Substitutions in a nanobody directed at Klebsiella PilZ

The target was the pilus assembly protein PilZ from Klebsiella, or possibly one domain of it: MQVVQRRRDPRFRLRHEHDFYCRGRHKNGENYLFDIKDISDGGCALMTRTPNLKFLSHNALLKNAVLMLAEYGEITIDLVVKNVIVITLDDANEESESYYQISCQFKFRHLDDQRRIEKILLDLILEAKRKKRI

The starting nanobody (VHH) was: EVQLLESGGGLVQPGGSLRLSCAASGFPFRYNVMSWVRQAPGKGPEWVSAISGDSGFTDYADSVKGRFTISRDNSKNTLYLQMNSLRAEDTAVYYCAKTRWLGSPYPLYRGQGTLVTVSS

Predicted structure:
């Protein structure tokens, strides 16, 4: 069995200036707001300090999640949870902070939304390349 | 460049109310999750509240739930904190902030702060 998933979708690592978020509601009515850490045409990594782990098991479905992609607008999409891990950060403030990273695959509701994500990713990649050259 | 300018602090009696404002410029305010963070004398910073860009998500520290209300007006690039039923333990410098993570008290950007003193 080939492991195709780990080479299929190059992920774009988001920076603070992108300010992409994912909001939604769990089945119990609890609202959530996650940061988007990285994004590809097939999925994303989300971050939170306070996950409700009961709803984030392997293959859990986050229905009607809203990707808030700043100037690119909003996309409503279903997310399939693949993994939840703890990440410890030691950034420039020398503060040790731990967060949960939630790896998700997209389950597109509309073909147009898949095309939108592909266009956004291309723009992000091209903009990042121009920034390095300038 | 990013600018965050807090105002509305002052001296108030216990049980009183204040409304803080924060004028934002130099970044796309309407897309950003914004927070209020406070720091009491001799204590570390404390996250108080956050609001998403579309105001569709708000959250509060347990110590202020039911008493404080965060809001924003994206047409004016302004963040607000309505503080009711103030207590002595609410005495602090309040900062308008963009923090690294939702709920973090450590800002990437903040203003100069506005002092709120709750005293008889």
């Amino acid at each position: 069995m080939q492991v195709v998933q780990r080479r299929r979708d190059p992920r774009f690592r988001l920076r603070h200036e992108h300010d992409f978020y994912c909001r939604g509601r769990h089945k119990n009515g609890e609202n959530y707001l996650f940061d988007i850490k990285d994004i590809s045409d097939g999925g994303c990594a989300l971050m939170t300090r306070t996950p409700n782990l009961k709803f984030l098991s392997h293959n859990a479905l986050l229905k009607n999640a809203v990707l808030m992609l700043a100037e690119y607008g909003e996309i409503t999409i279903d997310l399939v949870v693949k993994n939840v891990i703890v990440i410890t950060l030691d950034d420039a403030n020398e503060e040790s902070e731990s967060y949960y990273q939630i790896s998700c695959q997209f389950k597109f509701r509309h073909l147009d939304d898949q095309r939108r994500i592909e266009k956004i990713l291309l723009d992000l990649i091209l903009e990042a390349k121009r920034k390095k050259r300038i | 460049e990013v600018q965050l300018l807090e105002s509305g602090g002052g001296l108030v009696q216990p049980g009183g109310s204040l409304r803080l404002s924060c004028a934002a410029s130099g970044f796309p305010f309407r897309y950003n999750v914004m927070s209020w963070v406070r720091q009491a004398p001799g204590k570390g910073p404390e996250w108080v509240s956050a609001i998403s860009g579309d105001s569709g998500f708000t959250d509060y520290a347990d110590s202020v739930k039911g008493r404080f209300t965060i809001s924003r007006d994206n047409s004016k690039n302004t963040l607000y904190l309505q503080m009711n039923s103030l207590r002595a333990e609410d005495t602090a410098v309040y900062y308008c902030a963009k923090t690294r993570w939702l709920g973090s008290p450590y800002p990437l950007y903040r203003g100069q702060g506005t002092l709120v003193t709750v005293s008889s």

Residues are numbered sequentially along each chain, without an antibody numbering scheme. All structures and binding effects described here were computed and, however plausible, remain unmeasured predictions.

The site lay mainly across target strands bearing Tyr21, Leu33, Met47, Leu89 and Tyr99, with charged residues such as Asp19, Arg23 and Arg49 among them and an acidic stretch from Glu94 to Glu97 alongside. The nanobody's CDR1 lay near target Asp19, Tyr21 and Ala70, its CDR2 near Arg23 and Leu33, and its CDR3 reached from His16 to Tyr99. Each candidate was made from the incumbent, the best design up to that point, and compared with it.

1. D54Y replaced a CDR2 aspartate that formed a salt bridge with target Arg23, rested against Met68 and lay near the like charge of Glu74. The substitution was predicted to be strongly deleterious, and the starting design remained the incumbent. The candidate could not be placed reliably on the target. Loss of the ion pair and the added bulk were possible causes, but no dependable contacts were available to support either.

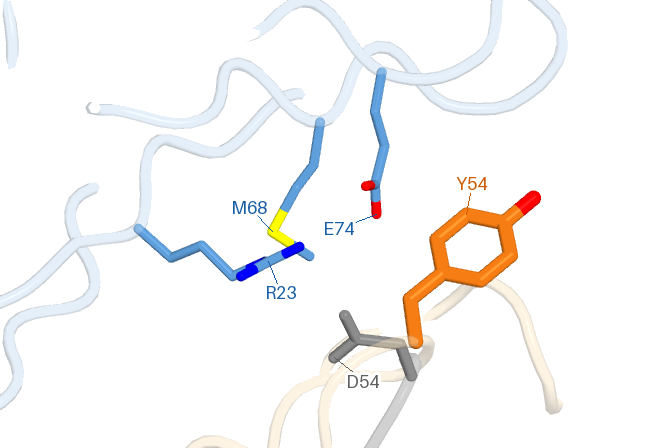
D54Y is shown with the old side chain in gray, the new one in orange, and target Arg23, Met68 and Glu74 in blue. Here and below, any dashes link polar atoms that lie close in one sampled model; the text follows the consensus of the predictions, so the two can differ.

2. F57G removed a CDR2 ring that lay against target Asn31, Tyr32 and Leu33. This was expected to enhance affinity greatly, and the candidate became the incumbent. Gly57 only grazed target Arg23 and Leu33, while binder Leu102 gained contacts with target Phe34 and Asp35. Removing the ring may have let CDR3 settle more closely against the strand.

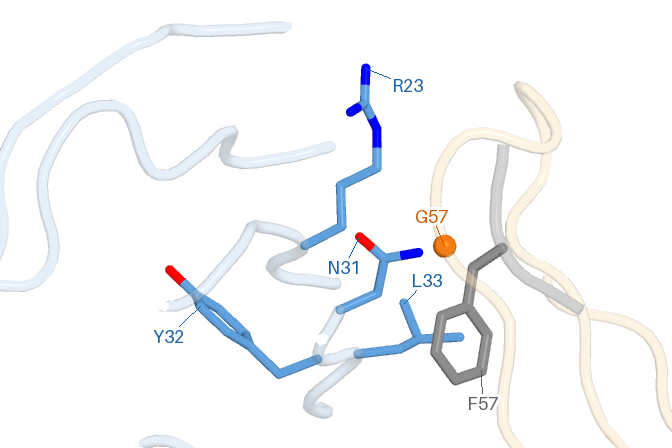
F57G is shown with target Arg23, Asn31, Tyr32 and Leu33.

3. S104R altered a CDR3 serine that was hydrogen-bonded to target Glu97. By the score, the candidate was far inferior, and serine was kept. The arginine formed salt bridges with target Asp91 and Glu97 and touched Leu89, but the nanobody shifted, and its Trp101 lost packing against Leu89 and Glu97. Accommodating the long side chain apparently cost more than the new ion pairs returned.

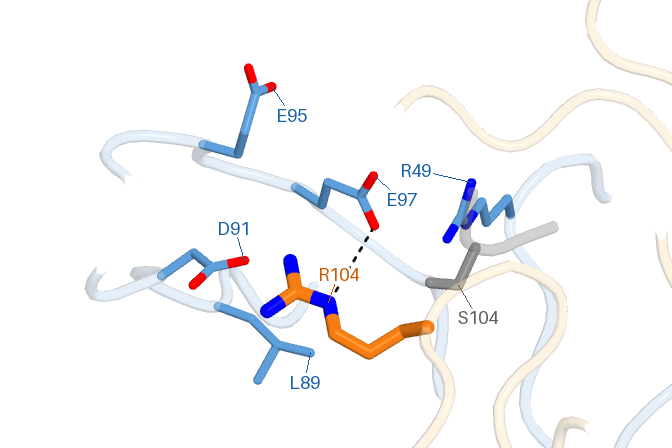
S104R appears with target Arg49, Leu89, Asp91, Glu95 and Glu97.

4. W101L exchanged a CDR3 tryptophan that contacted target Met47, Leu89 and Glu97 and made a hydrogen bond to the last of these. The change was predicted to be neutral and was not carried forward. Leucine instead met target Asp35 and Tyr99, and binder Asn32 lost its packing against target Asp19. A smaller hydrophobic group thus seemed able to stand in for the indole and its hydrogen bond.

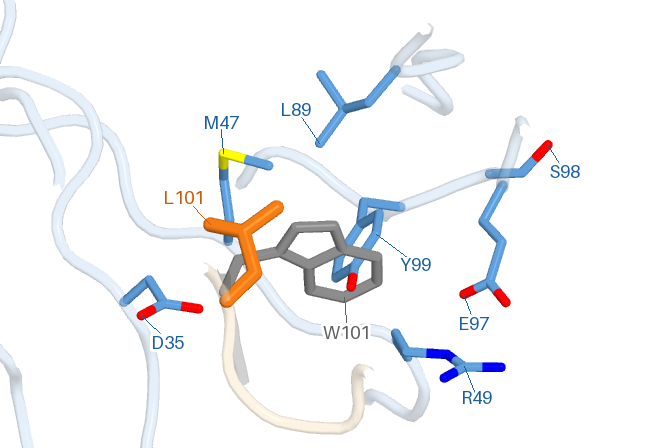
W101L is shown among target residues including Asp35, Met47, Leu89, Glu97 and Tyr99.

5. Y31V shortened a CDR1 side chain that rested on target Ala70 and Glu71. It was predicted to diminish binding, so tyrosine stayed. Valine retained the Ala70 contact alone, probably because its short, branched side chain could not span the surface covered by the ring.

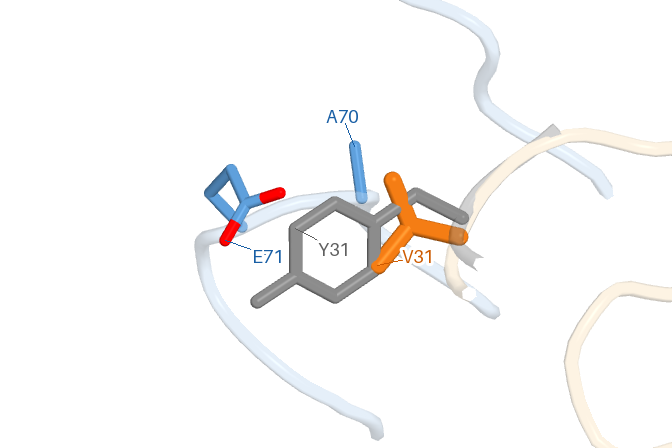
Y31V is drawn beside target Ala70 and Glu71.

6. G57Q placed a glutamine where the binder's glycine had scarcely reached target Arg23 and Leu33. A large reduction in affinity was expected, and the incumbent stood. Glutamine contacted target Arg23, Asn31 and Leu33, with hydrogen bonds to Asn31 and the Gly24 backbone, while binder Trp101 lost packing against target Glu97. Both glutamine and phenylalanine had now fared worse than glycine, suggesting that bulk here hindered the seating of a CDR3 carrying Trp101.

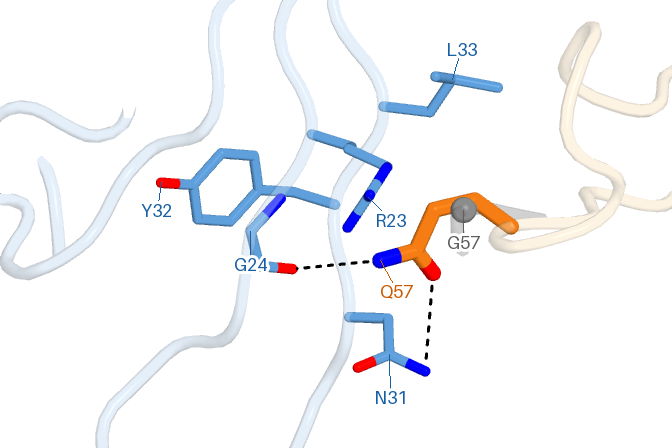
G57Q is shown with target Arg23, Gly24, Asn31, Tyr32 and Leu33.

7. G57F and W101F were made together, at the glycine that grazed target Arg23 and Leu33 and the tryptophan that engaged Met47, Leu89 and Glu97. The pair was predicted to be beneficial and gave the new incumbent. Phe57 again lay against target Asn31, Tyr32 and Leu33, and Phe101 met Met47, Arg49, Glu97 and Tyr99. Binder Lys98 and the Val33 backbone gained hydrogen bonds to target Tyr21. Because this candidate differed from the start only by W101F, its advantage over the start belonged to that substitution, perhaps through a better fit of the smaller ring. Whether restoring Phe57 helped was not established.

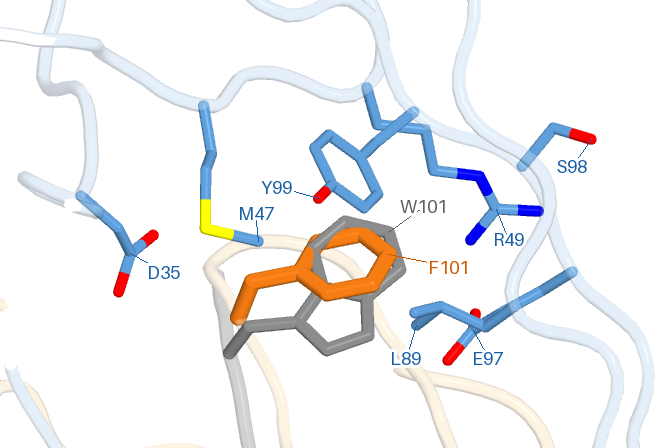
W101F appears among target residues including Met47, Arg49, Leu89, Glu97 and Tyr99.

8. R100N and Y106K changed two CDR3 residues facing the acidic stretch. Arg100 had formed a salt bridge with target Glu97 and a hydrogen bond to the Glu95 backbone, and Tyr106 had lain against both glutamates. The combination was predicted to diminish binding sharply, and neither change was kept. Asn100 made only marginal contact, whereas Lys106 paired with target Glu94 and bonded to the Glu95 backbone. The new ion pair presumably could not replace what the arginine and the ring had supplied, though the two effects could not be separated.

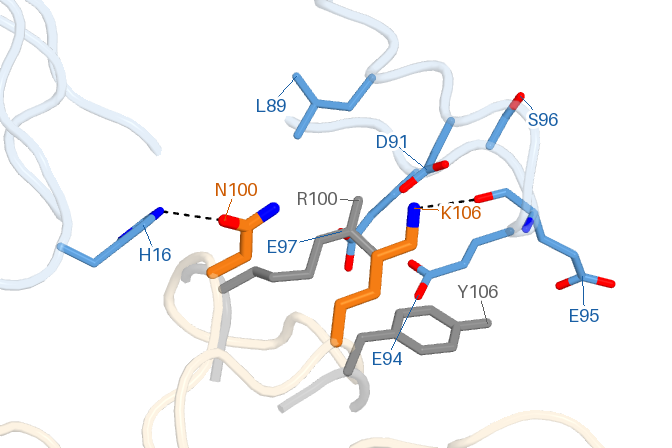
R100N and Y106K are shown with target residues including Leu89, Glu94, Glu95 and Glu97.

9. P105K replaced a CDR3 proline that only brushed target Arg49 and Glu97. The candidate was about equal to the incumbent by the score, and proline was retained. Lysine made a salt bridge with target Glu95 and, through its backbone, a hydrogen bond to Glu97. However, binder Arg100 lost its bridge to Glu97 and Tyr106 its contact with Glu95, so gains and losses may have cancelled.

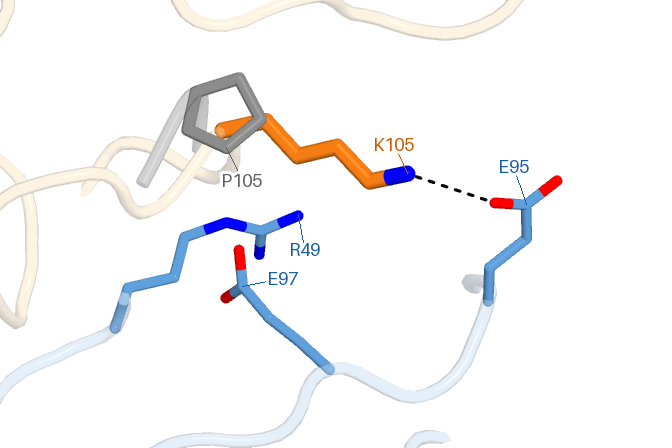
P105K is drawn with target Arg49, Glu95 and Glu97.

10. N32A trimmed a CDR1 asparagine that touched target Asp19 and was hydrogen-bonded to it. The substitution was predicted to boost binding and passed into the incumbent. Ala32 itself hardly reached target Asp19 and Tyr21, but binder Tyr31 now rested on Asp19, and binder Lys98 bonded to the backbone of target His16. An interfacial amide must give up bonds to water, so the original hydrogen bond may have been worth less than the room its removal gave to neighbors.

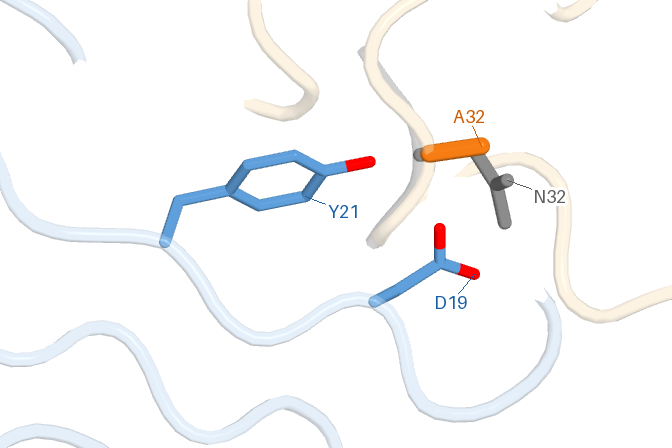
N32A is shown beside target Asp19 and Tyr21.

11. F101W and Y106R replaced two CDR3 rings, the first in contact with target Met47, Glu97 and Tyr99 and the second with Glu95 and Glu97. Together they were expected to reduce affinity greatly, and the incumbent was unchanged. Trp101 touched target Met47, Arg49 and Glu97 but missed Tyr99. Arg106 formed salt bridges with target Glu94 and Glu97, while binder Arg100 lost its own bridge and Tyr109 its packing against target His16. Competition between the arginines, a poorer fit of the indole, or both could have been responsible.

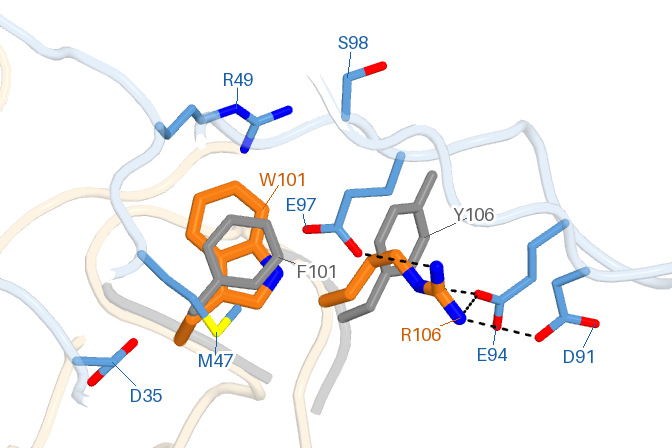
F101W and Y106R appear with target residues including Met47, Arg49, Glu94 and Glu97.

12. Y31R and F101N altered the tyrosine lying across target Asp19, Ala70 and Glu71 and the phenylalanine against Met47, Glu97 and Tyr99. This candidate was far inferior by the score and was set aside. Arg31 kept the Ala70 and Glu71 contacts, and Asn101 touched Met47 and Tyr99, forming a hydrogen bond to the latter. The backbone hydrogen bonds of binder Val33 and Gly103 disappeared, as did the Arg100 salt bridge. Polar groups probably replaced the aromatic surfaces poorly, although neither substitution was tested alone.

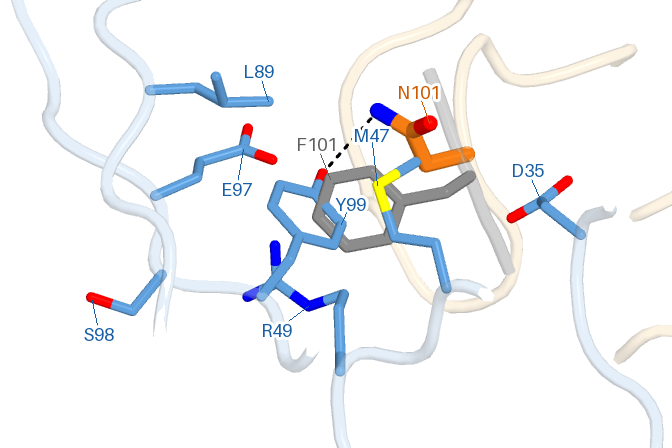
F101N is shown among target residues including Met47, Arg49, Glu97 and Tyr99.

13. G103W added an indole to a CDR3 glycine whose backbone was hydrogen-bonded to target Arg49. The change was predicted to be deleterious, and glycine remained. Tryptophan preserved that bond and reached target Thr48, while binder Leu102 gained contacts with target Tyr21, Phe34 and Asp35. These contacts did not explain the result; the loop may have favored a backbone conformation more accessible to glycine.

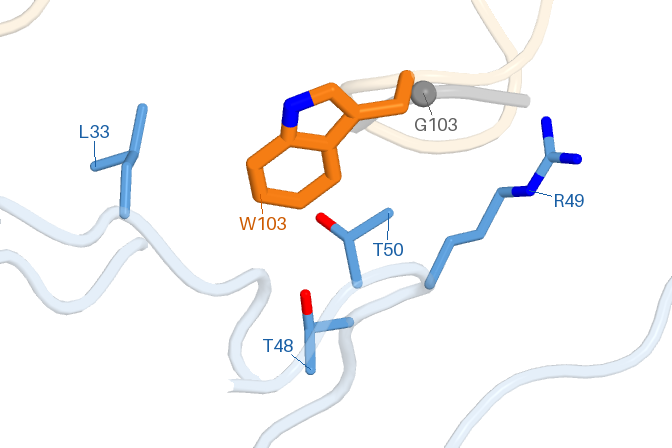
G103W is drawn with target Leu33, Thr48, Arg49 and Thr50.

14. F101D and Y106P exchanged the phenylalanine that met target Met47, Glu97 and Tyr99 and the tyrosine that covered Glu95 and Glu97. Binding was predicted to diminish greatly, and the pair was dropped. Asp101 formed a salt bridge with target Arg49 but kept none of the phenylalanine's contacts, and Pro106 scarcely reached Glu97. The nanobody also shifted, and its Arg100 lost the bridge to Glu97. A charge at a hydrophobic position and a proline constraint on the loop may each have contributed.

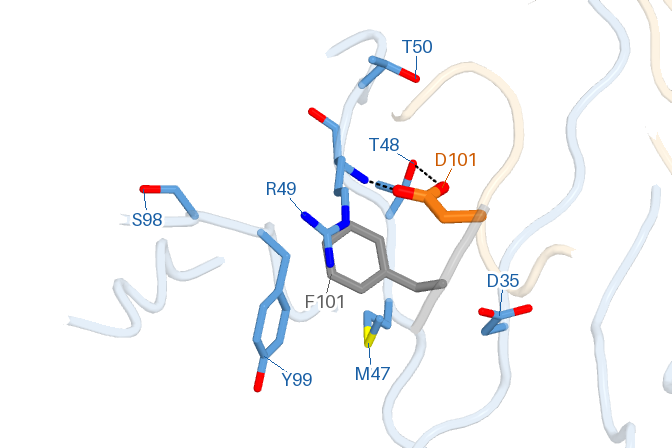
F101D appears among target residues including Asp35, Met47, Arg49 and Tyr99.

15. P28L replaced a CDR1 proline in glancing contact with target Asp19. Affinity was expected to be essentially unchanged, and the incumbent was kept. Leucine reached target Glu71 while binder Tyr31 lost its contact with Asp19, plausibly an even trade at the edge of the interface.

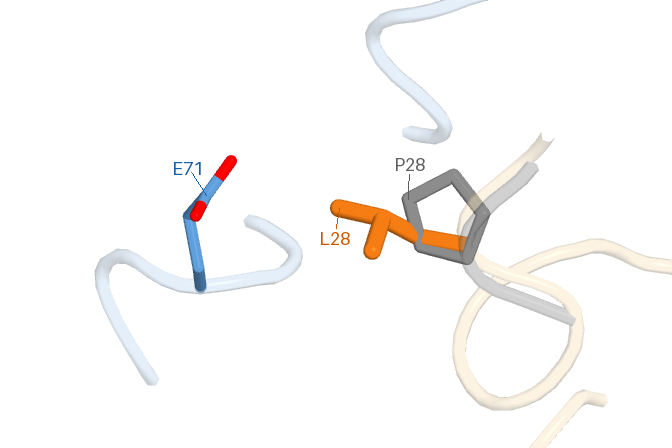
P28L is shown beside target Glu71.

16. F101P put proline in place of the CDR3 ring that lay against target Met47, Glu97 and Tyr99. The candidate was inferior by the score and was not adopted. Proline still touched Met47 and Tyr99, but binder Arg100 traded its Glu97 salt bridge for contacts with target Leu14 and His16, and binder Val33 lost its hydrogen bond to target Tyr21. Proline's smaller surface and restricted backbone probably supported the surrounding contacts less well.

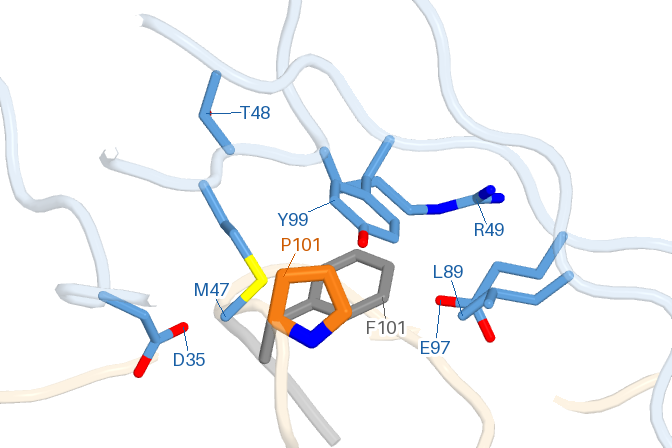
F101P is drawn among target residues including Met47, Arg49, Glu97 and Tyr99.

The best design overall was candidate 10, which differed from the start by N32A and W101F, position 57 having returned to phenylalanine. It was far superior to the start by the score, and its interface was modelled with confidence. Its sequence was: EVQLLESGGGLVQPGGSLRLSCAASGFPFRYAVMSWVRQAPGKGPEWVSAISGDSGFTDYADSVKGRFTISRDNSKNTLYLQMNSLRAEDTAVYYCAKTRFLGSPYPLYRGQGTLVTVSS

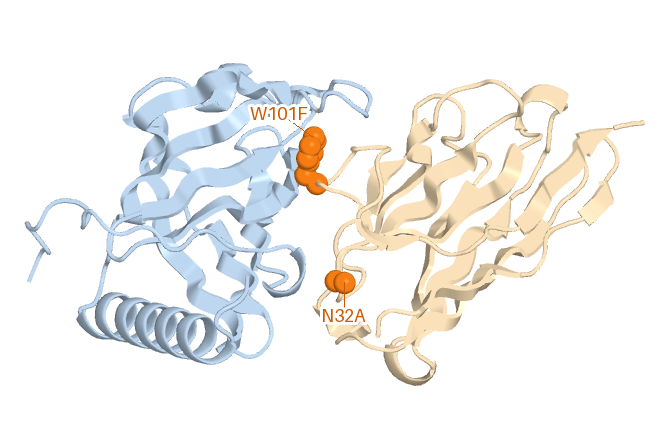
The whole final complex is shown with the target in pale blue, the nanobody in pale orange, and the side chains that differ from the start as orange spheres.

Against this target, the predictions favored an interface carried largely by CDR3. At binder position 101 they preferred a hydrophobic side chain of moderate size against target Met47 and Tyr99: phenylalanine surpassed tryptophan and proline, while leucine matched tryptophan. Binder Arg100, Ser104 and Tyr106 met target Glu97 with a positive charge, a small hydrogen-bonding group and an aromatic ring, and glycine was preferred to tryptophan at 103. Binder Val33, Lys98, Leu102, Leu108 and Tyr109 also made contacts but were never varied.

In CDR1 the predictions favored an aromatic residue at 31 beside a small one at 32. In CDR2 they preferred aspartate to tyrosine at 54, although its salt bridge was absent from the final model. Glycine was the best residue tried at 57 alongside Trp101, but it was never combined with Phe101.

The predictions gave no support to adding positive charge opposite the acidic stretch, where every candidate with a new lysine or arginine was neutral or much worse despite forming salt bridges. They also disfavored bulk at 103 and 104 and the combinations that made position 101 polar. In general, they favored side chains that let their neighbors pack well over those that added bonds at their neighbors' expense.